How does a small protein hold on to a surface where acidic side chains, which prefer water, sit among greasy ones that prefer to be covered? A binder has to bury the nonpolar patches while finding partners for any polar groups it shuts away from solvent. That is the problem posed by this site, built largely of beta strands, on a C2H2-type domain-containing protein from Streptomycetaceae.

The target sequence, which may be one domain of the protein: MGSQYGSDHAGFGCAACCAEDALVAQAHHQSHNGVRVERMIQDDSHFIVSVQRCGLCSQAFASVFTEYVDWVASQDAQYRTVLPITDAEADDLMAGRLSPHRVGALGHGRRHLQSDWPSEADKPSVYWDSGVFEVREGY

The starting design, an 85-residue minibinder: MAKSLYSTPRTIRMKKLLEKYSDRLKEKFAEIIGPEELGKYGLRLKMEDLDDGSSILFVELKNRKTGIRYEATVEDDEIEVERLN

A model of the two together, with the target as the first chain:
């Protein structure tokens, strides 16, 4: 059990992995030792889902990546959602009791770190969003 | 420069294989689908690693509106395309 520093929804993560500033949180989740992959649930080119852990506090996250490929324009759209989850929910995902397509339902009453990089954008937008979200395969 | 919000070693390898065969794959698909229709399809990659260190790349296209699906199999520098439905 890692230390708890609190977010807008107390009980999840630390000042690094659940930093109030979304860019700070993103940097932690992208850093070499910031998070580790505990289990790869799905690892396709367009749809990657894993259970990840904060290296500092051991907070579990569901990481959902979706890509839409545009072969004609050679422009891809990419989206990533990082949702803090409980240890029990992580176990459900890893055991197959919770489908990766249903992870968005766990967003109720929680915030998730969202990175949106639509086809024509020069860089991603990174922000905390709240609530239930849809998980799409990008196909 | 290609976008990369997130990747794994496996997805990097799949995309490198796709890039190597991209022109040939587009040509094969355009022969079957028609060049004007190619942009209506979404793309999905899968890969199978074989014991000898080689890989088979599967390139699936799905028409976003009609749901018609095709799959190209890339193995040993050969490309075969089949309709899935």
């Amino acid at each position: 059990m890692g230390s708890q520093y609190g977010s807008d929804h107390a009980g999840f993560g630390c000042a690094a992995c659940c930093a109030e500033d979304a860019l700070v949180a993103q940097a932690h989740h992208q850093s070499h030792n910031g998070v580790r992959v505990e289990r790869m649930i799905q690892d396709d080119s367009h749809f990657i889902v894993s259970v990840q852990r904060c290296g500092l506090c051991s907070q579990a996250f569901a990481s959902v990546f979706t890509e839409y490929v545009d072969w004609v324009a050679s422009q891809d759209a990419q989206y990533r959602t990082v949702l803090p989850i409980t240890d029990a929910e992580a176990d459900d995902l890893m055991a197959g009791r919770l489908s990766p397509h249903r992870v968005g339902a766990l967003g109720h009453g929680r915030r998730h770190l969202q990175s949106d990089w639509p086809s024509e954008a020069d860089k991603p937008s990174v922000y905390w969003d709240s609530g239930v979200f849809e998980v799409r395969e990008g196909y | 420069m290609a976008k990369s919000l997130y990747s794994t070693p496996r997805t990097i390898r799949m995309k490198k294989l796709l890039e190597k065969y991209s022109d040939r794959l587009k040509e094969k698909f355009a022969e079957i689908i028609g060049p004007e229709e190619l942009g209506k399809y979404g793309l999905r990659l899968k890969m199978e690693d074989l014991d000898d260190g080689s890989s088979i790349l599967f390139v699936e296209l799905k028409n976003r509106k009609t749901g018609i699906r095709y799959e190209a199999t890339v193995e040993d520098d050969e490309i075969e395309v089949e309709r899935l439905n």

Every structure here, and every verdict on whether binding rises, falls or holds, is computed rather than measured. Each mutant is made from the best design so far, called the template, and compared with it.

Is binding impaired by T8V and L38F?

Result: Yes, it is predicted to be badly impaired. In the template, the binder's Thr8, in the N-terminal loop, hydrogen-bonds to the target's Asp43 and rests against its Ile48, while Leu38 in binder helix 2 lies against the target's Trp71. Valine has threonine's shape without its hydroxyl, and phenylalanine needs more room than leucine. Either could matter, but the mutant cannot be placed reliably on the target, so there are no new contacts to inspect. The template stays.

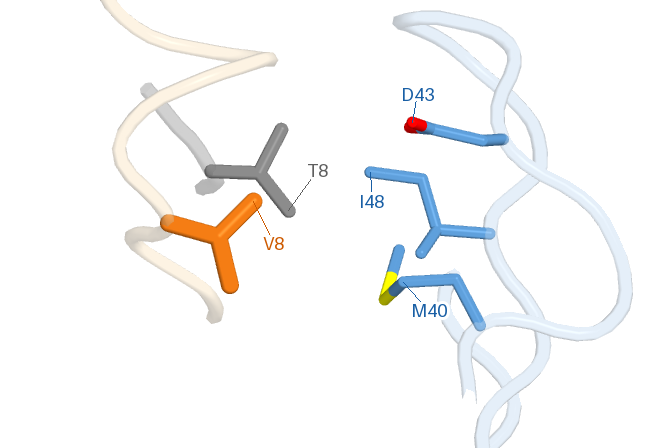
T8V, with the old side chain in gray, the new one in orange, and the target's Met40, Asp43 and Ile48 in blue. These views use one predicted model apiece and draw its polar contacts as dashes; the text goes by what most predictions agree on, which may be fewer bonds.

Does the K3T, L5I, M14N mutant enhance binding?

Result: No, it reduces predicted binding. Lys3 in the binder's loop reaches the target backbone at Asp76, Trp117, Pro118 and Ser119, and the shorter threonine loses those hydrogen bonds. Isoleucine at binder position 5 keeps leucine's contacts, and Asn14 in helix 1 trades methionine's contact with the target's Asp44 for a hydrogen bond to its Ser45. Lysine's lost reach is a plausible cause, though backbone hydrogen bonds also disappear elsewhere. None of the substitutions is kept.

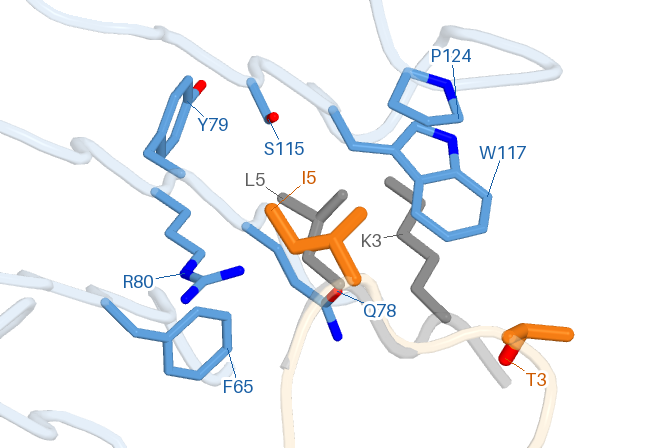
L5I and K3T, with target residues including Phe65, Gln78, Tyr79 and Trp117.

Is G39F with E60I a gain or a loss for binding?

Result: Seemingly a loss, by the prediction. Phenylalanine in binder helix 2 settles against the target's Val72, which glycine only grazes, while isoleucine in strand 2 gives up glutamate's hydrogen bond to the target's Tyr139. The binder's Lys26 and Leu38 also lose interactions with the target's Trp71, suggesting that bulk at position 39 disturbs the fit nearby. The template is unchanged.

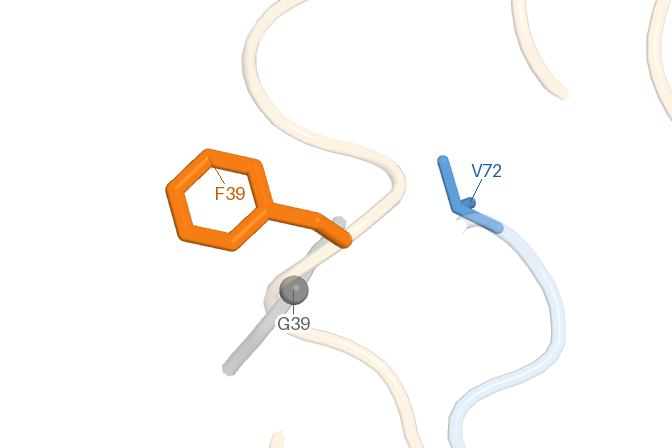
G39F beside the target's Val72.

Do L25Q, R44K and L45R reduce the binder's affinity?

Result: Yes, computed affinity seems to decrease. In binder strand 1, Lys44 preserves arginine's salt bridge to the target's Glu137, but Arg45 loses the backbone hydrogen bond and packing that leucine makes with the target's Ser45. In helix 1, polar Gln25 hardly meets the target's Trp71, whose ring leucine helps cover. The leucines look like the costlier losses, although neither is tested alone. The mutant is dropped.

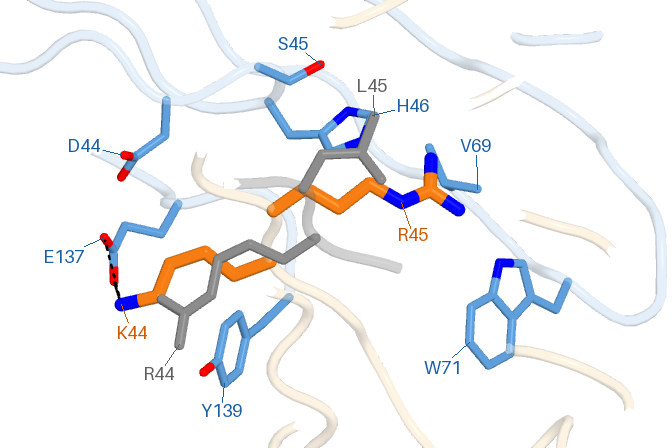
R44K and L45R, with target residues including Ser45, His46, Glu137 and Tyr139.

Is binding impaired by L25F and L45Y?

Result: Yes, the model has it impaired. The binder's Phe25 is hydrophobic yet only brushes the target's Trp71, so shape may count as well as greasiness. Its Tyr45 keeps the backbone bond to the target's Ser45 and adds contacts with His46 and Val69 there. Meanwhile, the binder's Lys26 and Arg64 lose hydrogen bonds to the target backbone, which may outweigh those gains. Both leucines stay.

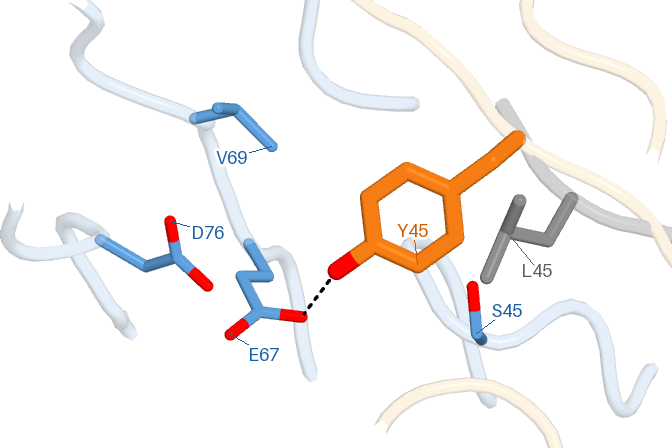
L45Y with the target's Ser45, Glu67, Val69 and Asp76.

Does combining Y6L, M14E and S22V enhance binding?

Result: No, binding is predicted to weaken. Tyr6 in the binder's loop lies against the target's Ile48, Phe65 and Arg80 and hydrogen-bonds to its Gln52. Leucine retains only the Ile48 and Phe65 contacts. In binder helix 1, Glu14 hydrogen-bonds to the target's Ser45 but gives up methionine's packing and brings negative charge to an acidic stretch, while Val22, like serine, scarcely reaches the target. Either of the first two substitutions could be responsible, and the template stands.

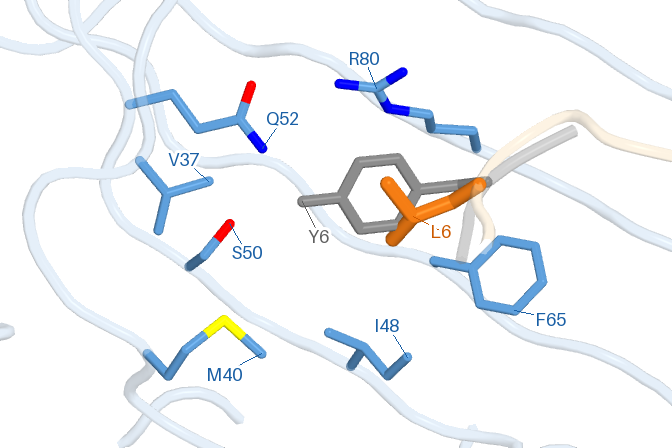
Y6L among target residues including Ile48, Gln52, Phe65 and Arg80.

Would L25P, L38A and L45G together be a gain or a loss?

Result: A large predicted loss. These binder leucines normally meet the target at Trp71 (positions 25 and 38) and Ser45 (position 45), and without them no trustworthy complex emerges. Proline tends to break helices and glycine loosens strands, so the binder's own fold may be suffering. Nothing is carried forward.

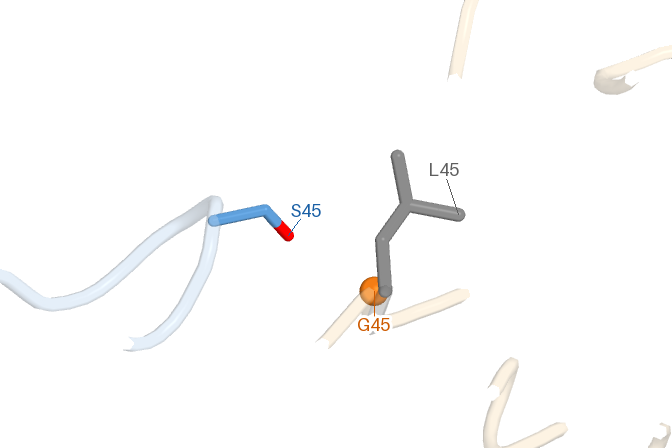
L45G next to the target's Ser45.

Does the L5S, L61Y, K62Y mutant have reduced affinity?

Result: Yes, modelled affinity falls sharply. The binder's Leu5 nestles among the target's Phe65, Tyr79, Trp117 and Pro124, a hydrophobic pocket that small, polar serine should fill poorly. In binder strand 2, tyrosines replace Leu61, against the target's Trp71, and Lys62, against its Tyr139. The mutant's position on the target is too uncertain to apportion blame, and the template remains.

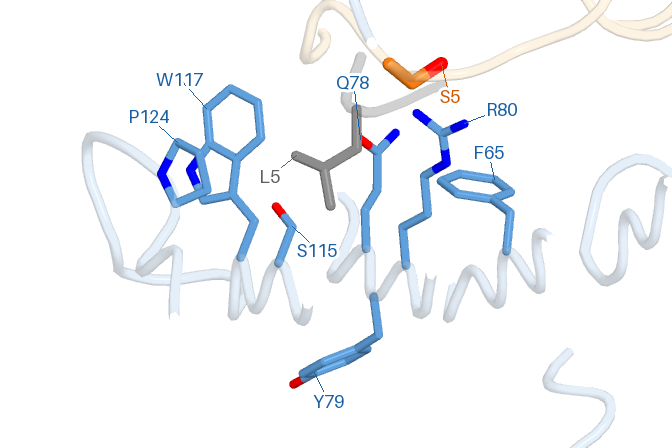
L5S with target residues including Phe65, Tyr79, Trp117 and Pro124.

Is binding impaired by A2G, K15Y and G42W?

Result: Not at all; it is predicted to be greatly enhanced. Gly42 in binder strand 1 has almost no contact, whereas tryptophan spreads its ring against the target's Tyr68 and Tyr139. In helix 1, Tyr15 replaces lysine's salt bridge to the target's Glu67 with a hydrogen bond and also leans on its Ser45. Position 2 makes no lasting contact either way.

Nearby, the binder's Leu43 gains a backbone-to-backbone hydrogen bond with the target's Val69, and its Arg64 a salt bridge with the target's Asp70. Added aromatic packing is an appealing explanation, but no single substitution can claim the credit. All three enter the template.

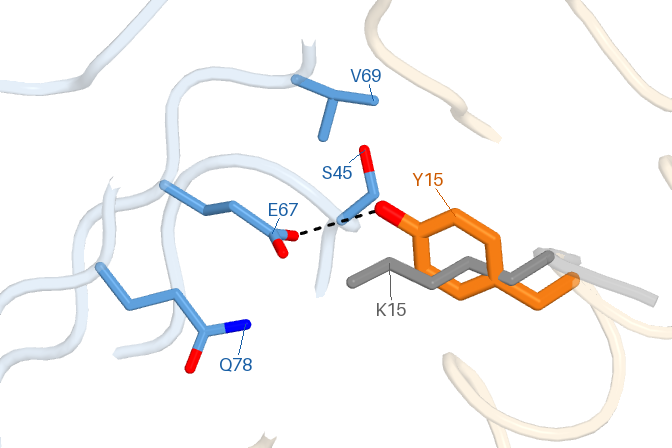
K15Y with the target's Ser45, Glu67, Val69 and Gln78.

Does the T8R, G39V mutant enhance binding?

Result: No, it lowers computed binding. The binder's Arg8 swaps threonine's hydrogen bond for a salt bridge with the target's Asp43 and reaches its Met40, and binder Val39 gains contact with the target's Val72. However, the binder's Leu5 comes away from the target's Phe65, and its Thr11 from the target's Ile48. The larger side chains may win their contacts at their neighbors' expense. Neither is kept.

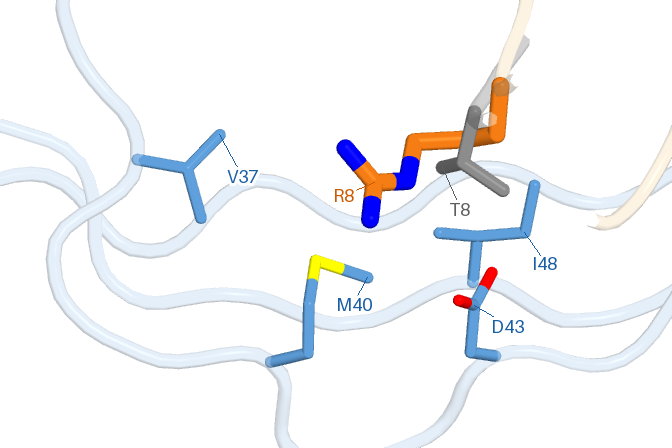
T8R with the target's Val37, Met40, Asp43 and Ile48.

Do Y6G and W42G amount to a gain or a loss?

Result: Seemingly a heavy loss in predicted binding. Glycine at binder position 6 surrenders tyrosine's packing and its hydrogen bond to the target's Gln52. Glycine at 42 no longer covers the target's Tyr68 and Tyr139, and the backbone bond between binder Leu43 and target Val69 goes too. The rings may both bury surface and steady the adjacent chain, though their shares cannot be separated. The template keeps both.

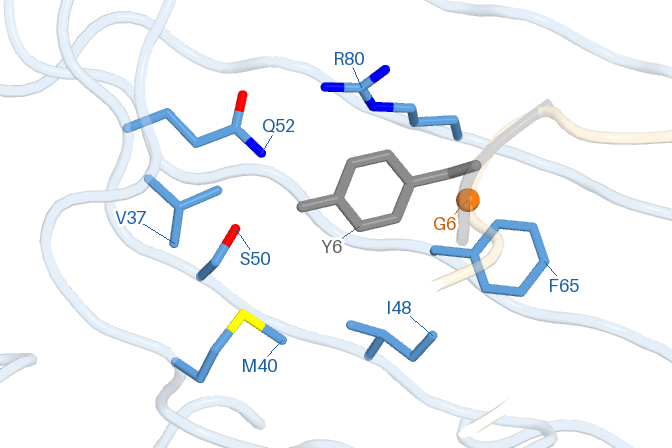
Y6G with target residues including Ile48, Gln52, Phe65 and Arg80.

Do L5A, R44V and E60W reduce affinity for the target?

Result: Yes, affinity is expected to drop steeply. No dependable bound structure is obtained, so the reasons are guesses. Alanine is probably too small for the pocket that the binder's Leu5 fills, in keeping with the earlier serine mutant. Valine also removes the binder's Arg44 side chain, which hydrogen-bonds to the target's His46, and tryptophan adds bulk where its Glu60 meets the target's Tyr139. The template holds.

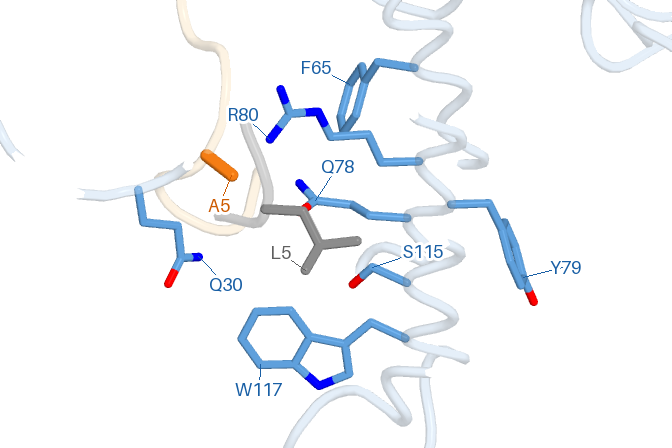
L5A with target residues including Phe65, Gln78, Tyr79 and Trp117.

Is binding impaired by R10K and T11V?

Result: No, it is predicted to be enhanced. Both substitutions lie in binder helix 1. Lys10 stays against the target's Asp43 but lacks arginine's hydrogen bond to that residue's backbone. Val11 keeps threonine's contact with the target's Ile48 and adds one with its Ser45. A methyl in place of a hydroxyl plausibly suits a spot beside isoleucine, although the pair is only tested together. Both join the template.

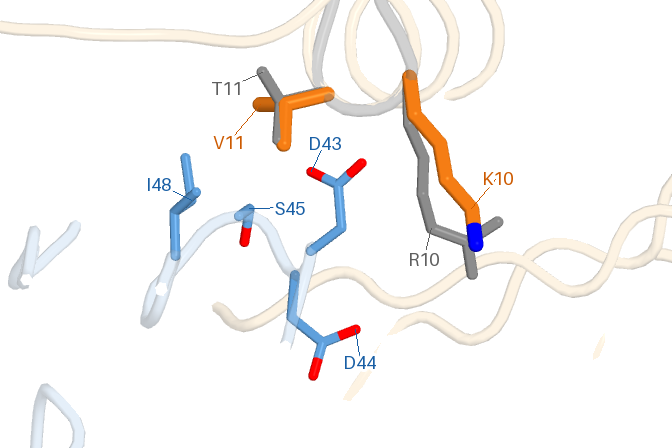
T11V and R10K with the target's Asp43, Asp44, Ser45 and Ile48.

Does the L18F, W42G, L43V mutant enhance binding?

Result: No, it greatly reduces modelled binding. In the template, Leu18 in helix 1 and Leu43 in strand 1 both touch the target's Trp71, and Leu43 also pairs with its Val69. The mutant reshapes that pocket, strips away the ring facing the target's Tyr68 and Tyr139, and finds no convincing placement. Another large loss involving W42G suggests that the binder's tryptophan matters, without isolating it. The mutant is set aside.

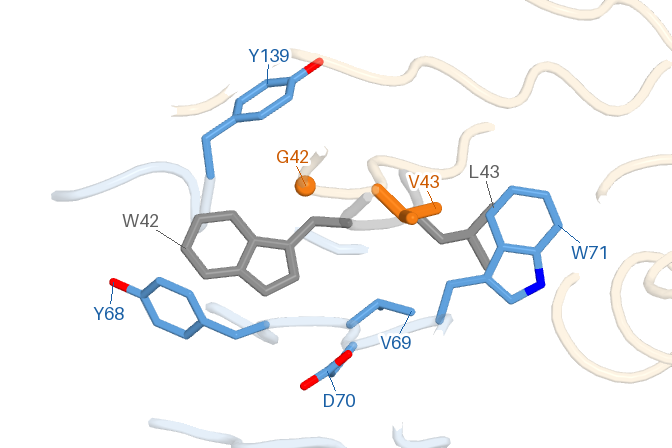
L43V and W42G with the target's Tyr68, Val69, Asp70, Trp71 and Tyr139.

Is L38A with E60I a gain or a loss?

Result: Seemingly neither; the prediction is a wash. Alanine at binder position 38 mostly loses leucine's contact with the target's Val72, and Ile60 forfeits the hydrogen bond to the target's Tyr139. A new backbone bond between binder Tyr41 and target Trp71 may compensate. This tolerance hints that earlier mutants carrying L38A or E60I suffered mainly from their other substitutions, though the template has changed since. Neither is adopted.

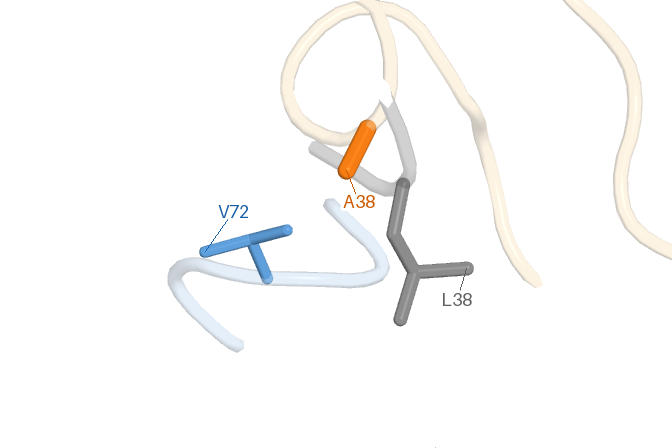
L38A beside the target's Val72.

Do M1F and R44A reduce the binder's affinity?

Result: No, predicted affinity seems to increase. The binder's Met1 only skims the target's Ser74, and phenylalanine makes no persistent contact. Ala44 in strand 1 still sits against the target's His46 and Tyr139, but loses arginine's hydrogen bonds to them and its salt bridge to the target's Glu137. Arg69 in binder strand 3 now hydrogen-bonds to that same Tyr139, perhaps using the freed space, but the contacts do not clearly explain the gain. Both substitutions are kept.

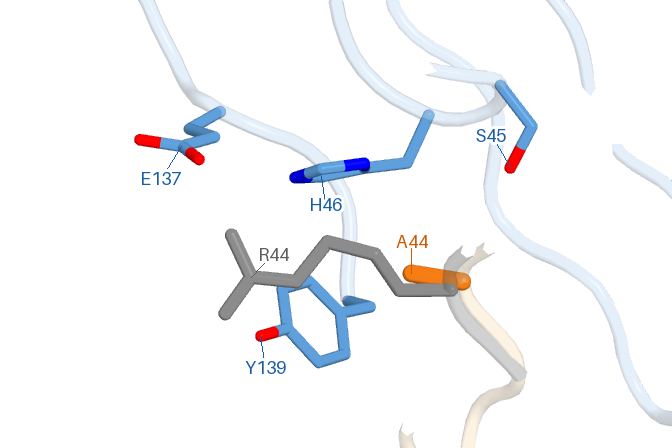
R44A with the target's Ser45, His46, Glu137 and Tyr139.

The best design overall thus carries M1F, A2G, R10K, T11V, K15Y, G42W and R44A. It is predicted to bind far better than the starting design, and its interface is modelled with confidence.

Its sequence: FGKSLYSTPKVIRMYKLLEKYSDRLKEKFAEIIGPEELGKYWLALKMEDLDDGSSILFVELKNRKTGIRYEATVEDDEIEVERLN

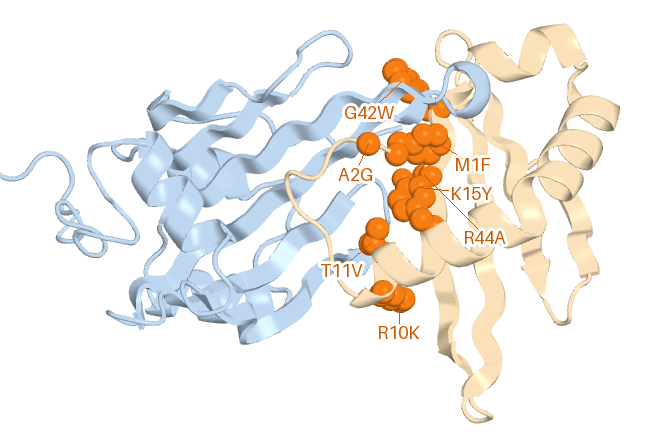
The whole final complex, with the target in pale blue, the binder in pale orange, and side chains that differ from the start as orange spheres.

So what does this target want? In the binder's N-terminal loop, the predictions favor a long, positive Lys3 beside the target's Asp76, and Leu5 filling the pocket by the target's Tyr79 and Trp117. Binder Tyr6 and Thr8 each combine packing with a hydrogen bond, to the target's Gln52 and Asp43 respectively. In helix 1, the favored design sets a small hydrophobic Val11 against the target's Ile48 and offers the hydroxyl of Tyr15 to the target's Glu67.

Further along, the predictions favor a largely nonpolar cradle for the target's Trp71, made of the binder's Leu18, Leu25, Lys26, Phe29 and Leu43. Binder strand 1 supplies backbone hydrogen bonds from Leu43 and Leu45, plus a large aromatic at 42 against the target's Tyr68 and Tyr139. Position 44 can be small, and the contacts at 38 and 60 appear negotiable.

The predictions disfavor mutants that shrink binder positions 5, 6 or 42, replace the leucines at 25 and 45, or add bulk at 8 and 39, though all of these lessons come from combined substitutions. A new salt bridge or extra contact is no guarantee here: the favored designs add packing while keeping the loop seated and the strand paired with the target.